Student: How does a small helical binder grip a site that mixes greasy side chains with exposed backbone and charged groups?

Tutor: It has to cover the hydrophobic surface while giving nearby polar groups suitable partners. Here the target is a transposase IS200-like domain-containing protein from a Bacteroidota bacterium. All structures and binding effects are model predictions, and experiments might disagree.

Student: The target sequence is: MILETGKFYHLYNRSNNGETVFKEERNYRFFLEKYKRLVSPSVETVAYCLMPTHFHFCIKVTTTETDRLKHNIGILLSSYTKAINKQSLRHGSLFQQHSKTIEVDQLSYLITLCHYIHQNPLRAGIVFRLRDWPHSSYPDYAGGGTSIPLNSEYLLTAFGDRISFIRESNELIDRKSVPYRMRGRYDR

The starting binder, our first baseline, is: MNLSGKERRALFVGLEREFRRAGYKDIEAFHDLFKEFTESDDEELRRMAREVLRAIEAGDDDDDDSDEAARRLLELLLRKRRRRRR

Structure prediction before any mutation:
């Protein structure tokens, strides 16, 4: 996992064998509370989406203590897994062994990636409107409350206002507009 | 500056492309430059912005003329930013 201070990354992991990671509303909330405590102090979060079987975060690394950030991401996943194993009387890992981090080195790609992240629940068919999935950063950008600290300025500067951002967010991304490496070898 | 969201987005994409072609890679530097640009009252900047937008509309996305107009606007922005640091 490569995370360098001042750089932007797509941080992504998924369950083993398509297993459901988040079964109930409280599971999503619990994961985000751990992220807020363990990860948020070391990054600016630009966008995120929690899906039943995986998660996406778009982050900028702000800490100079990048080894500790990597460690805290590991603690986030292991402590969440431990709690779910106890809740569901299961054992073993819940997530794949290595989270993916893919650098985003262009601001226009950052914007495209964030739309991709927000549209994930539509693409999966679990909702028909972005506003109906509460487990992403989209509601926060649309004027709702925030579950974790977000820095909205990177996206909103390109649009001028939230209305313009919402309008573009609701245009489905063409199948080839997200660079293959940003969706990653992970999602093949 | 009074830009529609679509116009602002078109200028954003064109300027970032030329920023990278000039060898700059700093996302935050571009973000700050673009923000200053869109908040400016400078008439020369407004005129150049409209010129870029007209070139994009008339020449399609791959037109060398729209890239040239965006390059000239970028050069003007960088020049004006240098003067302000004093």
């Amino acid at each position: 996992m490569i995370l360098e201070t001042g750089k932007f990354y797509h941080l992504y992991n998924r369950s083993n064998n398509g297993e459901t990671v988040f079964k109930e509303e409280r599971n999503y909330r619990f994961f985000l509370e751990k992220y807020k405590r363990l990860v948020s102090p070391s990054v600016e979060t630009v966008a995120y989406c929690l899906m039943p079987t995986h998660f996406h975060f778009c982050i900028k690394v702000t800490t100079t203590e990048t080894d500790r950030l990597k460690h805290n991401i590991g603690i986030l996943l292991s402590s969440y897994t431990k709690a779910i194993n106890k809740q569901s009387l299961r054992h073993g890992s819940l997530f794949q062994q290595h989270s993916k981090t893919i650098e985003v080195d262009q601001l226009s790609y950052l914007i495209t990636l964030c739309h991709y992240i927000h549209q994930n629940p539509l693409r999966a068919g679990i909702v028909f409107r972005l506003r109906d999935w509460p487990h992403s950063s989209y509601p926060d950008y649309a004027g709702g409350g925030t579950s974790i600290p977000l820095n909205s300025e990177y996206l909103l500067t390109a649009f001028g206002d939230r209305i313009s951002f919402i309008r573009e967010s609701n245009e489905l991304i063409d199948r080839k507009s997200v660079p293959y490496r940003m969706r990653g070898r992970y999602d093949r | 500056m009074n830009l529609s969201g679509k116009e602002r987005r078109a200028l954003f994409v064109g300027l970032e492309r030329e920023f990278r072609r000039a060898g700059y890679k700093d996302i935050e530097a571009f973000h700050d430059l673009f923000k200053e640009f869109t908040e400016s009252d400078d008439e020369e900047l407004r005129r150049m912005a409209r010129e870029v937008l007209r070139a994009i509309e008339a020449g399609d996305d791959d037109d060398d003329d729209s890239d040239e107009a965006a390059r000239r606007l970028l050069e003007l922005l960088l020049r004006k930013r240098r003067r302000r640091r004093r």

Binder residues K6 and F19, in helix 1, make no steady target contact. Does the K6R, F19L mutant bind more or less avidly?

Tutor: Less avidly, by prediction. Neither new residue makes steady contact. Binder I27 gains contact with target V104, while binder H31 loses a hydrogen bond to target E153's backbone. The effect looks indirect, and neither mutation can be singled out.

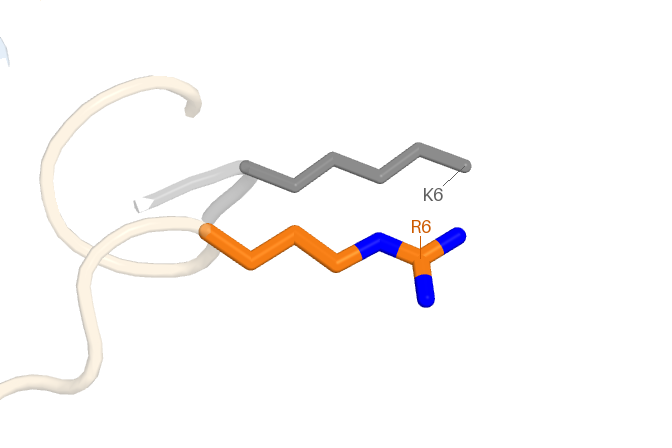
K6R, with no target residue nearby; close-ups show old side chains in gray, new ones in orange and target residues in blue. Dashes in these pictures mark polar contacts in a single prediction; the text counts only contacts that most of the models share.

Student: R9 lies against target I111 and F159 and pairs with E168. E28, in helix 2, pairs with target K60 and hydrogen-bonds to Y154. How does R9N with E28K change binding?

Tutor: It sharply erodes predicted binding, leaving no reliable pose. Both salt bridges are presumably forfeited, and K28 may repel target K60.

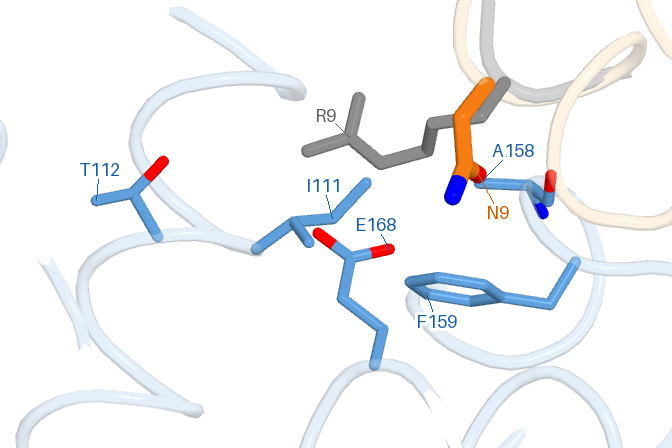
R9N with target I111, F159 and E168.

Student: I27, in helix 2, nestles against target F8, D105, Q106 and L107. What's the verdict on I27F?

Tutor: Very unfavorable in the model, which cannot place the binder confidently. The ring is probably too bulky here.

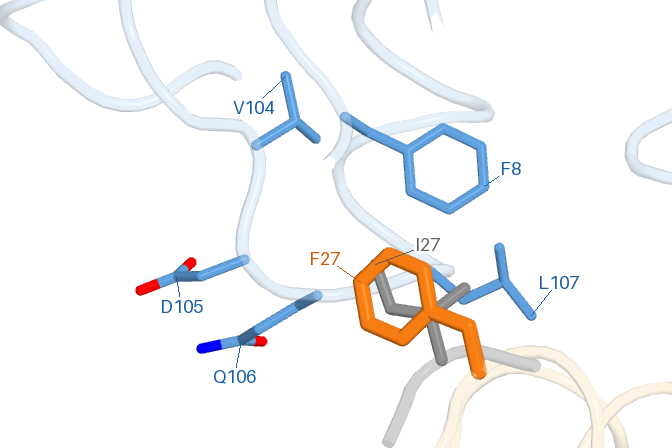
I27F with target F8 and V104 to L107.

Student: Does K6R with I27P, changing that same contact-free lysine and nestled isoleucine, gain binding?

Tutor: Yes, it is predicted to, and becomes the baseline. R6 still has no steady partner. P27 touches target F8, D105 and L107, and binder R20 gains a salt bridge to D105. Compact proline may fit better, although neither mutation is tested alone.

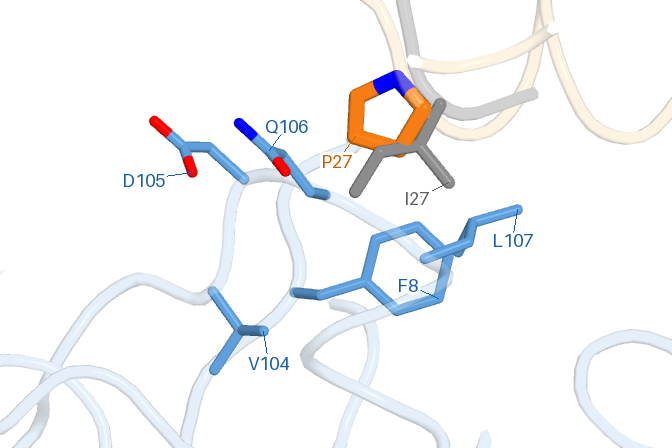
I27P with target F8 and V104 to L107.

Student: E39, in helix 2, has no steady target contact. True or false: E39R binds about as well as the baseline?

Tutor: False; modelled binding is far worse, with no dependable pose. The contacts don't explain it, though reversing the charge could disturb the binder itself.

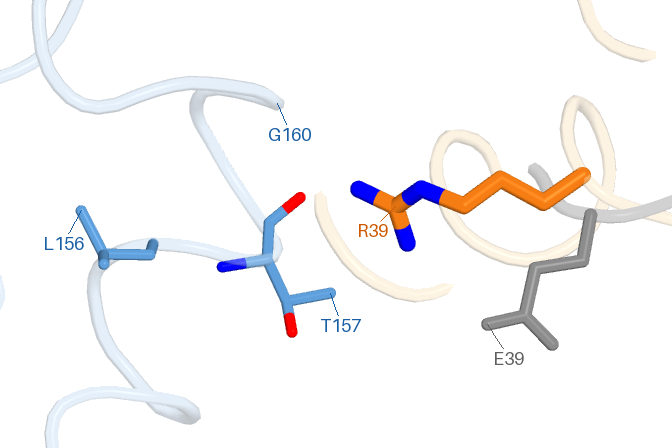
E39R with target L156, T157 and G160.

Student: R6 lacks a partner, while E16, in helix 1, rests on target Q106 and L107 and hydrogen-bonds to S108 and the L107 and S108 backbone. What happens with R6S and E16A?

Tutor: Predicted binding gets much weaker, and the pose becomes uncertain. Alanine cannot accept those hydrogen bonds, a likely cause, though R6S may contribute.

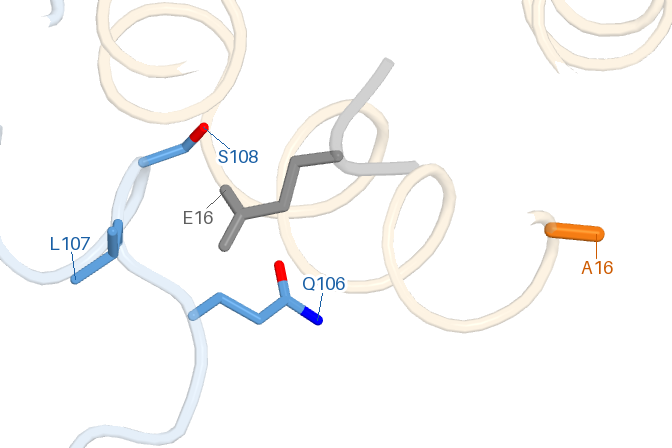
E16A with target Q106, L107 and S108.

Student: G5, in helix 1, grazes target A158, F159 and S164, and P27 sits against F8, D105 and L107. Is G5Y with P27F more or less avid?

Tutor: Far less avid in the prediction, with no convincing placement. Phenylalanine again may crowd position 27, and tyrosine could do likewise at 5.

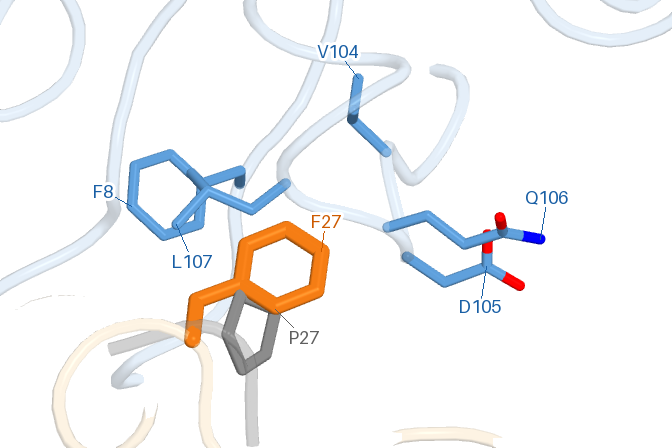
P27F with target F8 and V104 to L107.

Student: In helix 2, F34 just brushes target T157, and K35 pairs with target E153. Briefly, what do F34T and K35L do?

Tutor: They greatly weaken computed binding, and no clear pose emerges. Leucine cannot form that salt bridge, and threonine may support the helix poorly; their shares are unknown.

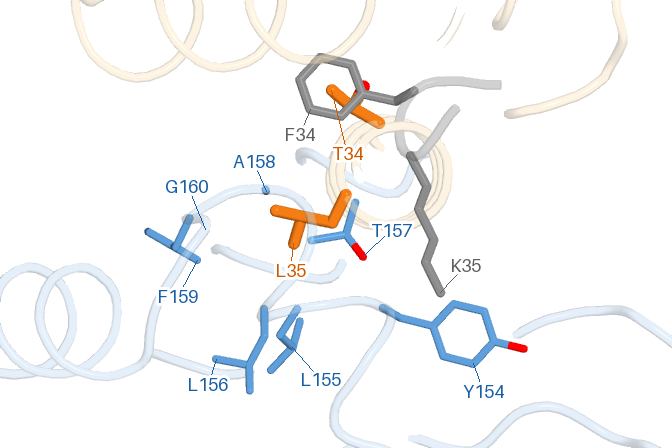
F34T and K35L with target Y154 to G160.

Student: R20, in helix 1, holds target D105 by both charge and backbone and leans on Q106. P27 touches target F8, D105 and L107. Your verdict on R20Y with P27T?

Tutor: Strongly unfavorable, by prediction, without a trustworthy pose. Tyrosine gives up the charge, and threonine brings a polar group to a partly greasy spot. Either could matter.

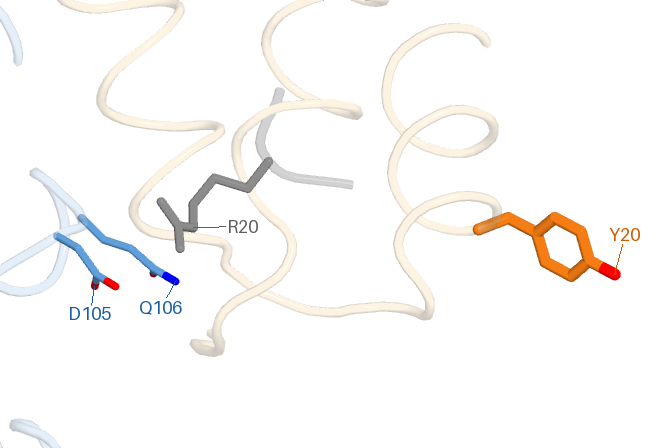
R20Y with target D105 and Q106.

Student: F12, in helix 1, covers target L107, I111 and A158. Is F12L a gain-of-binding mutant?

Tutor: Yes, it gains predicted binding and is the new baseline. L12 contacts target S108, I111 and A158. Binder F30 now reaches target L107, and P27 shifts from L107 to Q106. A smaller hydrophobic side chain may let both helices settle more comfortably.

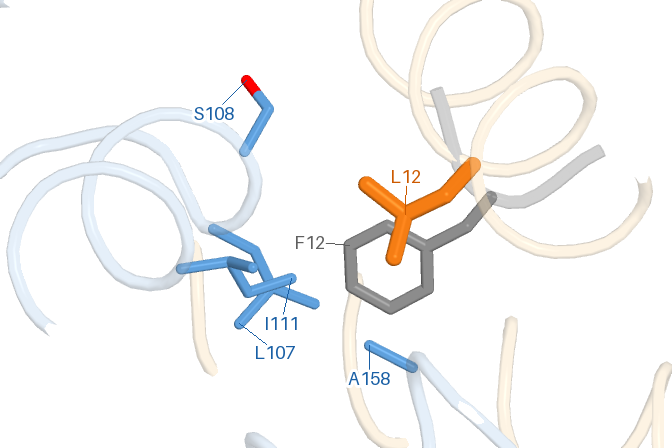
F12L with target L107, S108, I111 and A158.

Student: E43, in helix 3, has no lasting target contact. My claim is that E43P binds about like the baseline. True?

Tutor: True, according to the model, so the baseline stays. P43 makes no steady contact either. Binder F34 settles onto target T157 while K35 loses its salt bridge to E153, changes that may offset each other.

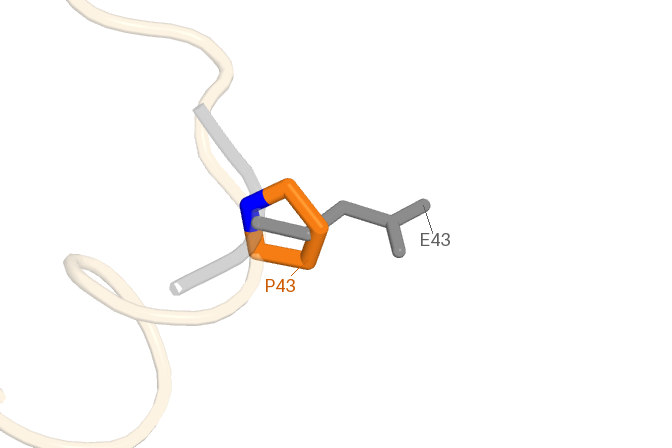
E43P, with no target residue nearby.

Student: Binder R8, in helix 1, hydrogen-bonds to target T157's backbone and lies along A158, F159 and G160. What if we go with R8K?

Tutor: Expected binding falls steeply, with no secure pose. Charge alone seems insufficient: lysine lacks arginine's reach and its flat, hydrogen-bonding guanidinium group.

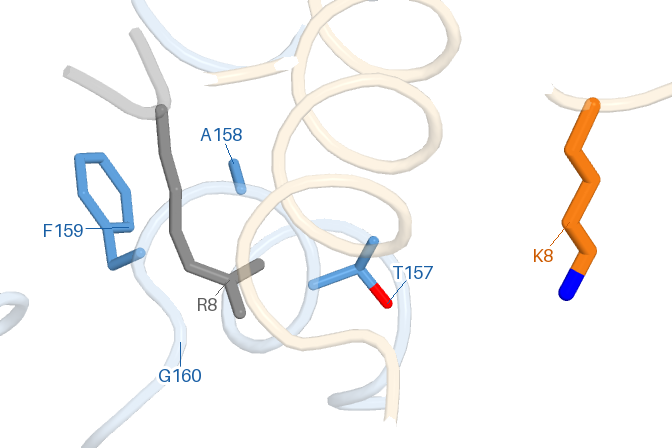
R8K with target T157 to G160.

Student: G14, in helix 1, has no steady target partner. Is G14A more or less avid?

Tutor: About equally avid in the prediction, and it isn't kept. A14 also stays off the target, though binder L12 picks up target L107. Alanine generally suits helices, but brings no evident benefit here.

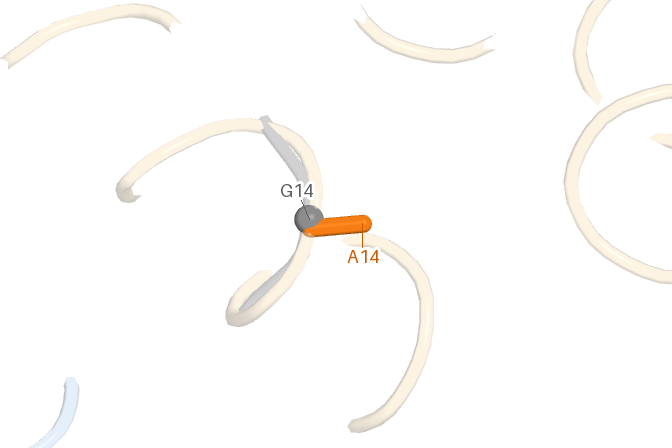
G14A, with no target residue nearby.

Student: In the baseline, F34 only skims target T157. How does F34I change binding?

Tutor: It severely erodes modelled binding, leaving the placement unresolved. So slight a contact can't explain that; the ring may support the binder's own packing.

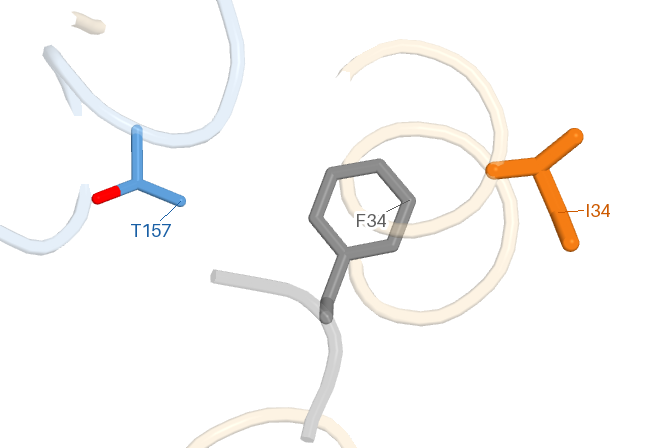
F34I with target T157.

Student: And the verdict on F34V, at that same light contact?

Tutor: Much weaker predicted binding, again without a credible pose. Threonine, isoleucine and valine are all smaller and beta-branched, so lost bulk or poorer helix formation could explain all three.

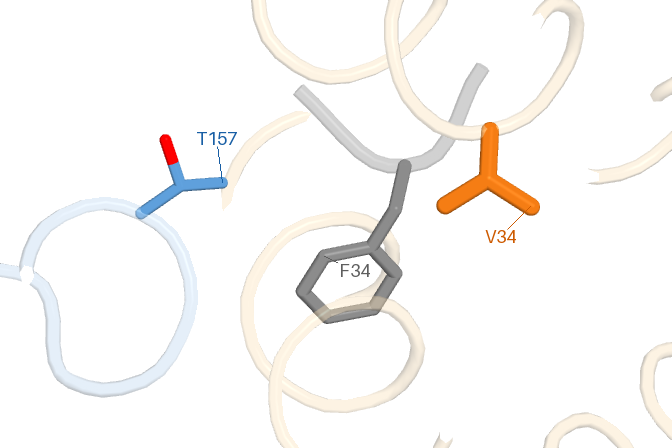
F34V with target T157.

Student: Neither E39 nor D64, in helix 4, steadily touches the target. Does E39R with D64P gain binding?

Tutor: No, it loses heavily in the model, and no firm pose is found. E39R does that alone, so this says little about D64P.

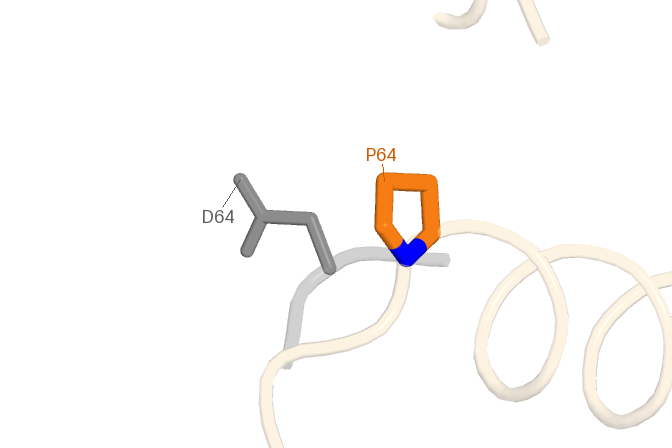
D64P, with no target residue nearby.

Student: Binder R8 still grips the target's T157 to G160 stretch. True or false: R8L binds about equally?

Tutor: False; it is predicted to bind far worse, with no settled pose. Leucine cannot donate the hydrogen bond. Together with R8K, this suggests a need for arginine's particular shape and chemistry.

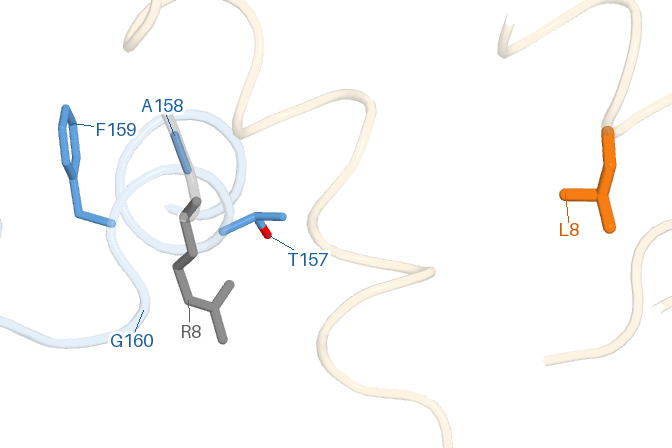
R8L with target T157 to G160.

Student: R20 now hydrogen-bonds to target D105's backbone and rests on Q106. What happens with R20Y alone?

Tutor: Computed binding gets much weaker. Y20 still touches target Q106 but loses the backbone bond, and binder E28 loses its hydrogen bond to target Y154. Packing alone apparently can't replace arginine's polar anchor.

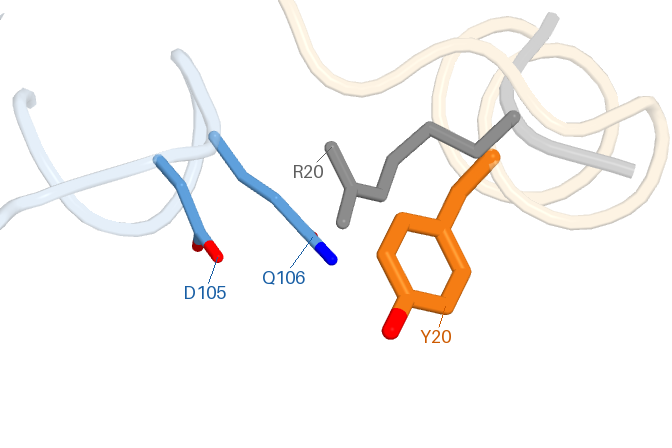
R20Y with target D105 and Q106.

Student: Which design is best overall?

Tutor: The one carrying K6R, F12L and I27P, with a confidently modelled interface and far better predicted binding than the start: MNLSGRERRALLVGLEREFRRAGYKDPEAFHDLFKEFTESDDEELRRMAREVLRAIEAGDDDDDDSDEAARRLLELLLRKRRRRRR

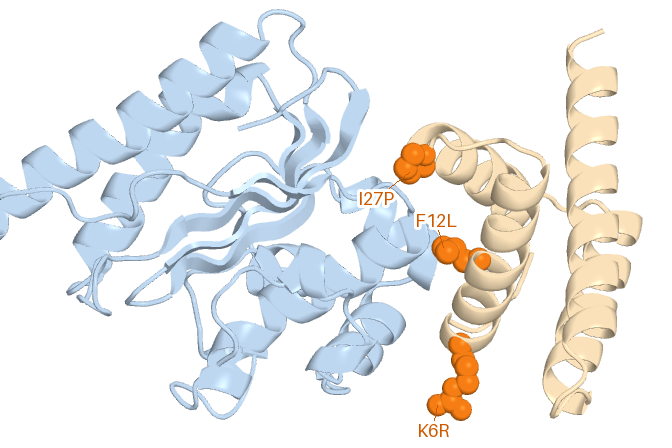
The final complex, with the target pale blue, the binder pale orange and side chains changed from the start as orange spheres.

Student: So what does this target want from a binder?

Tutor: The predictions favor modestly sized nonpolar side chains surrounded by precise polar contacts. Leucine at binder position 12 suits target I111 and A158, proline at 27 fits against F8, D105 and Q106, and F30 and H31 cover L107, with H31 also hydrogen-bonding to T157.

Around them, the model favors arginines at 8 and 20 for the target's T157 and D105 backbone, and glutamate at 16 for the L107 and S108 backbone. Binder R9, E28 and K35 complement target E168, K60 and E153, respectively, although the evidence for these and E16 comes from double mutants.

The predictions argue against aromatic rings at 20 or 27, lysine or leucine at 8, small beta-branched residues in place of F34, and arginine at 39. Those last two show that a residue with little target contact isn't necessarily free to change.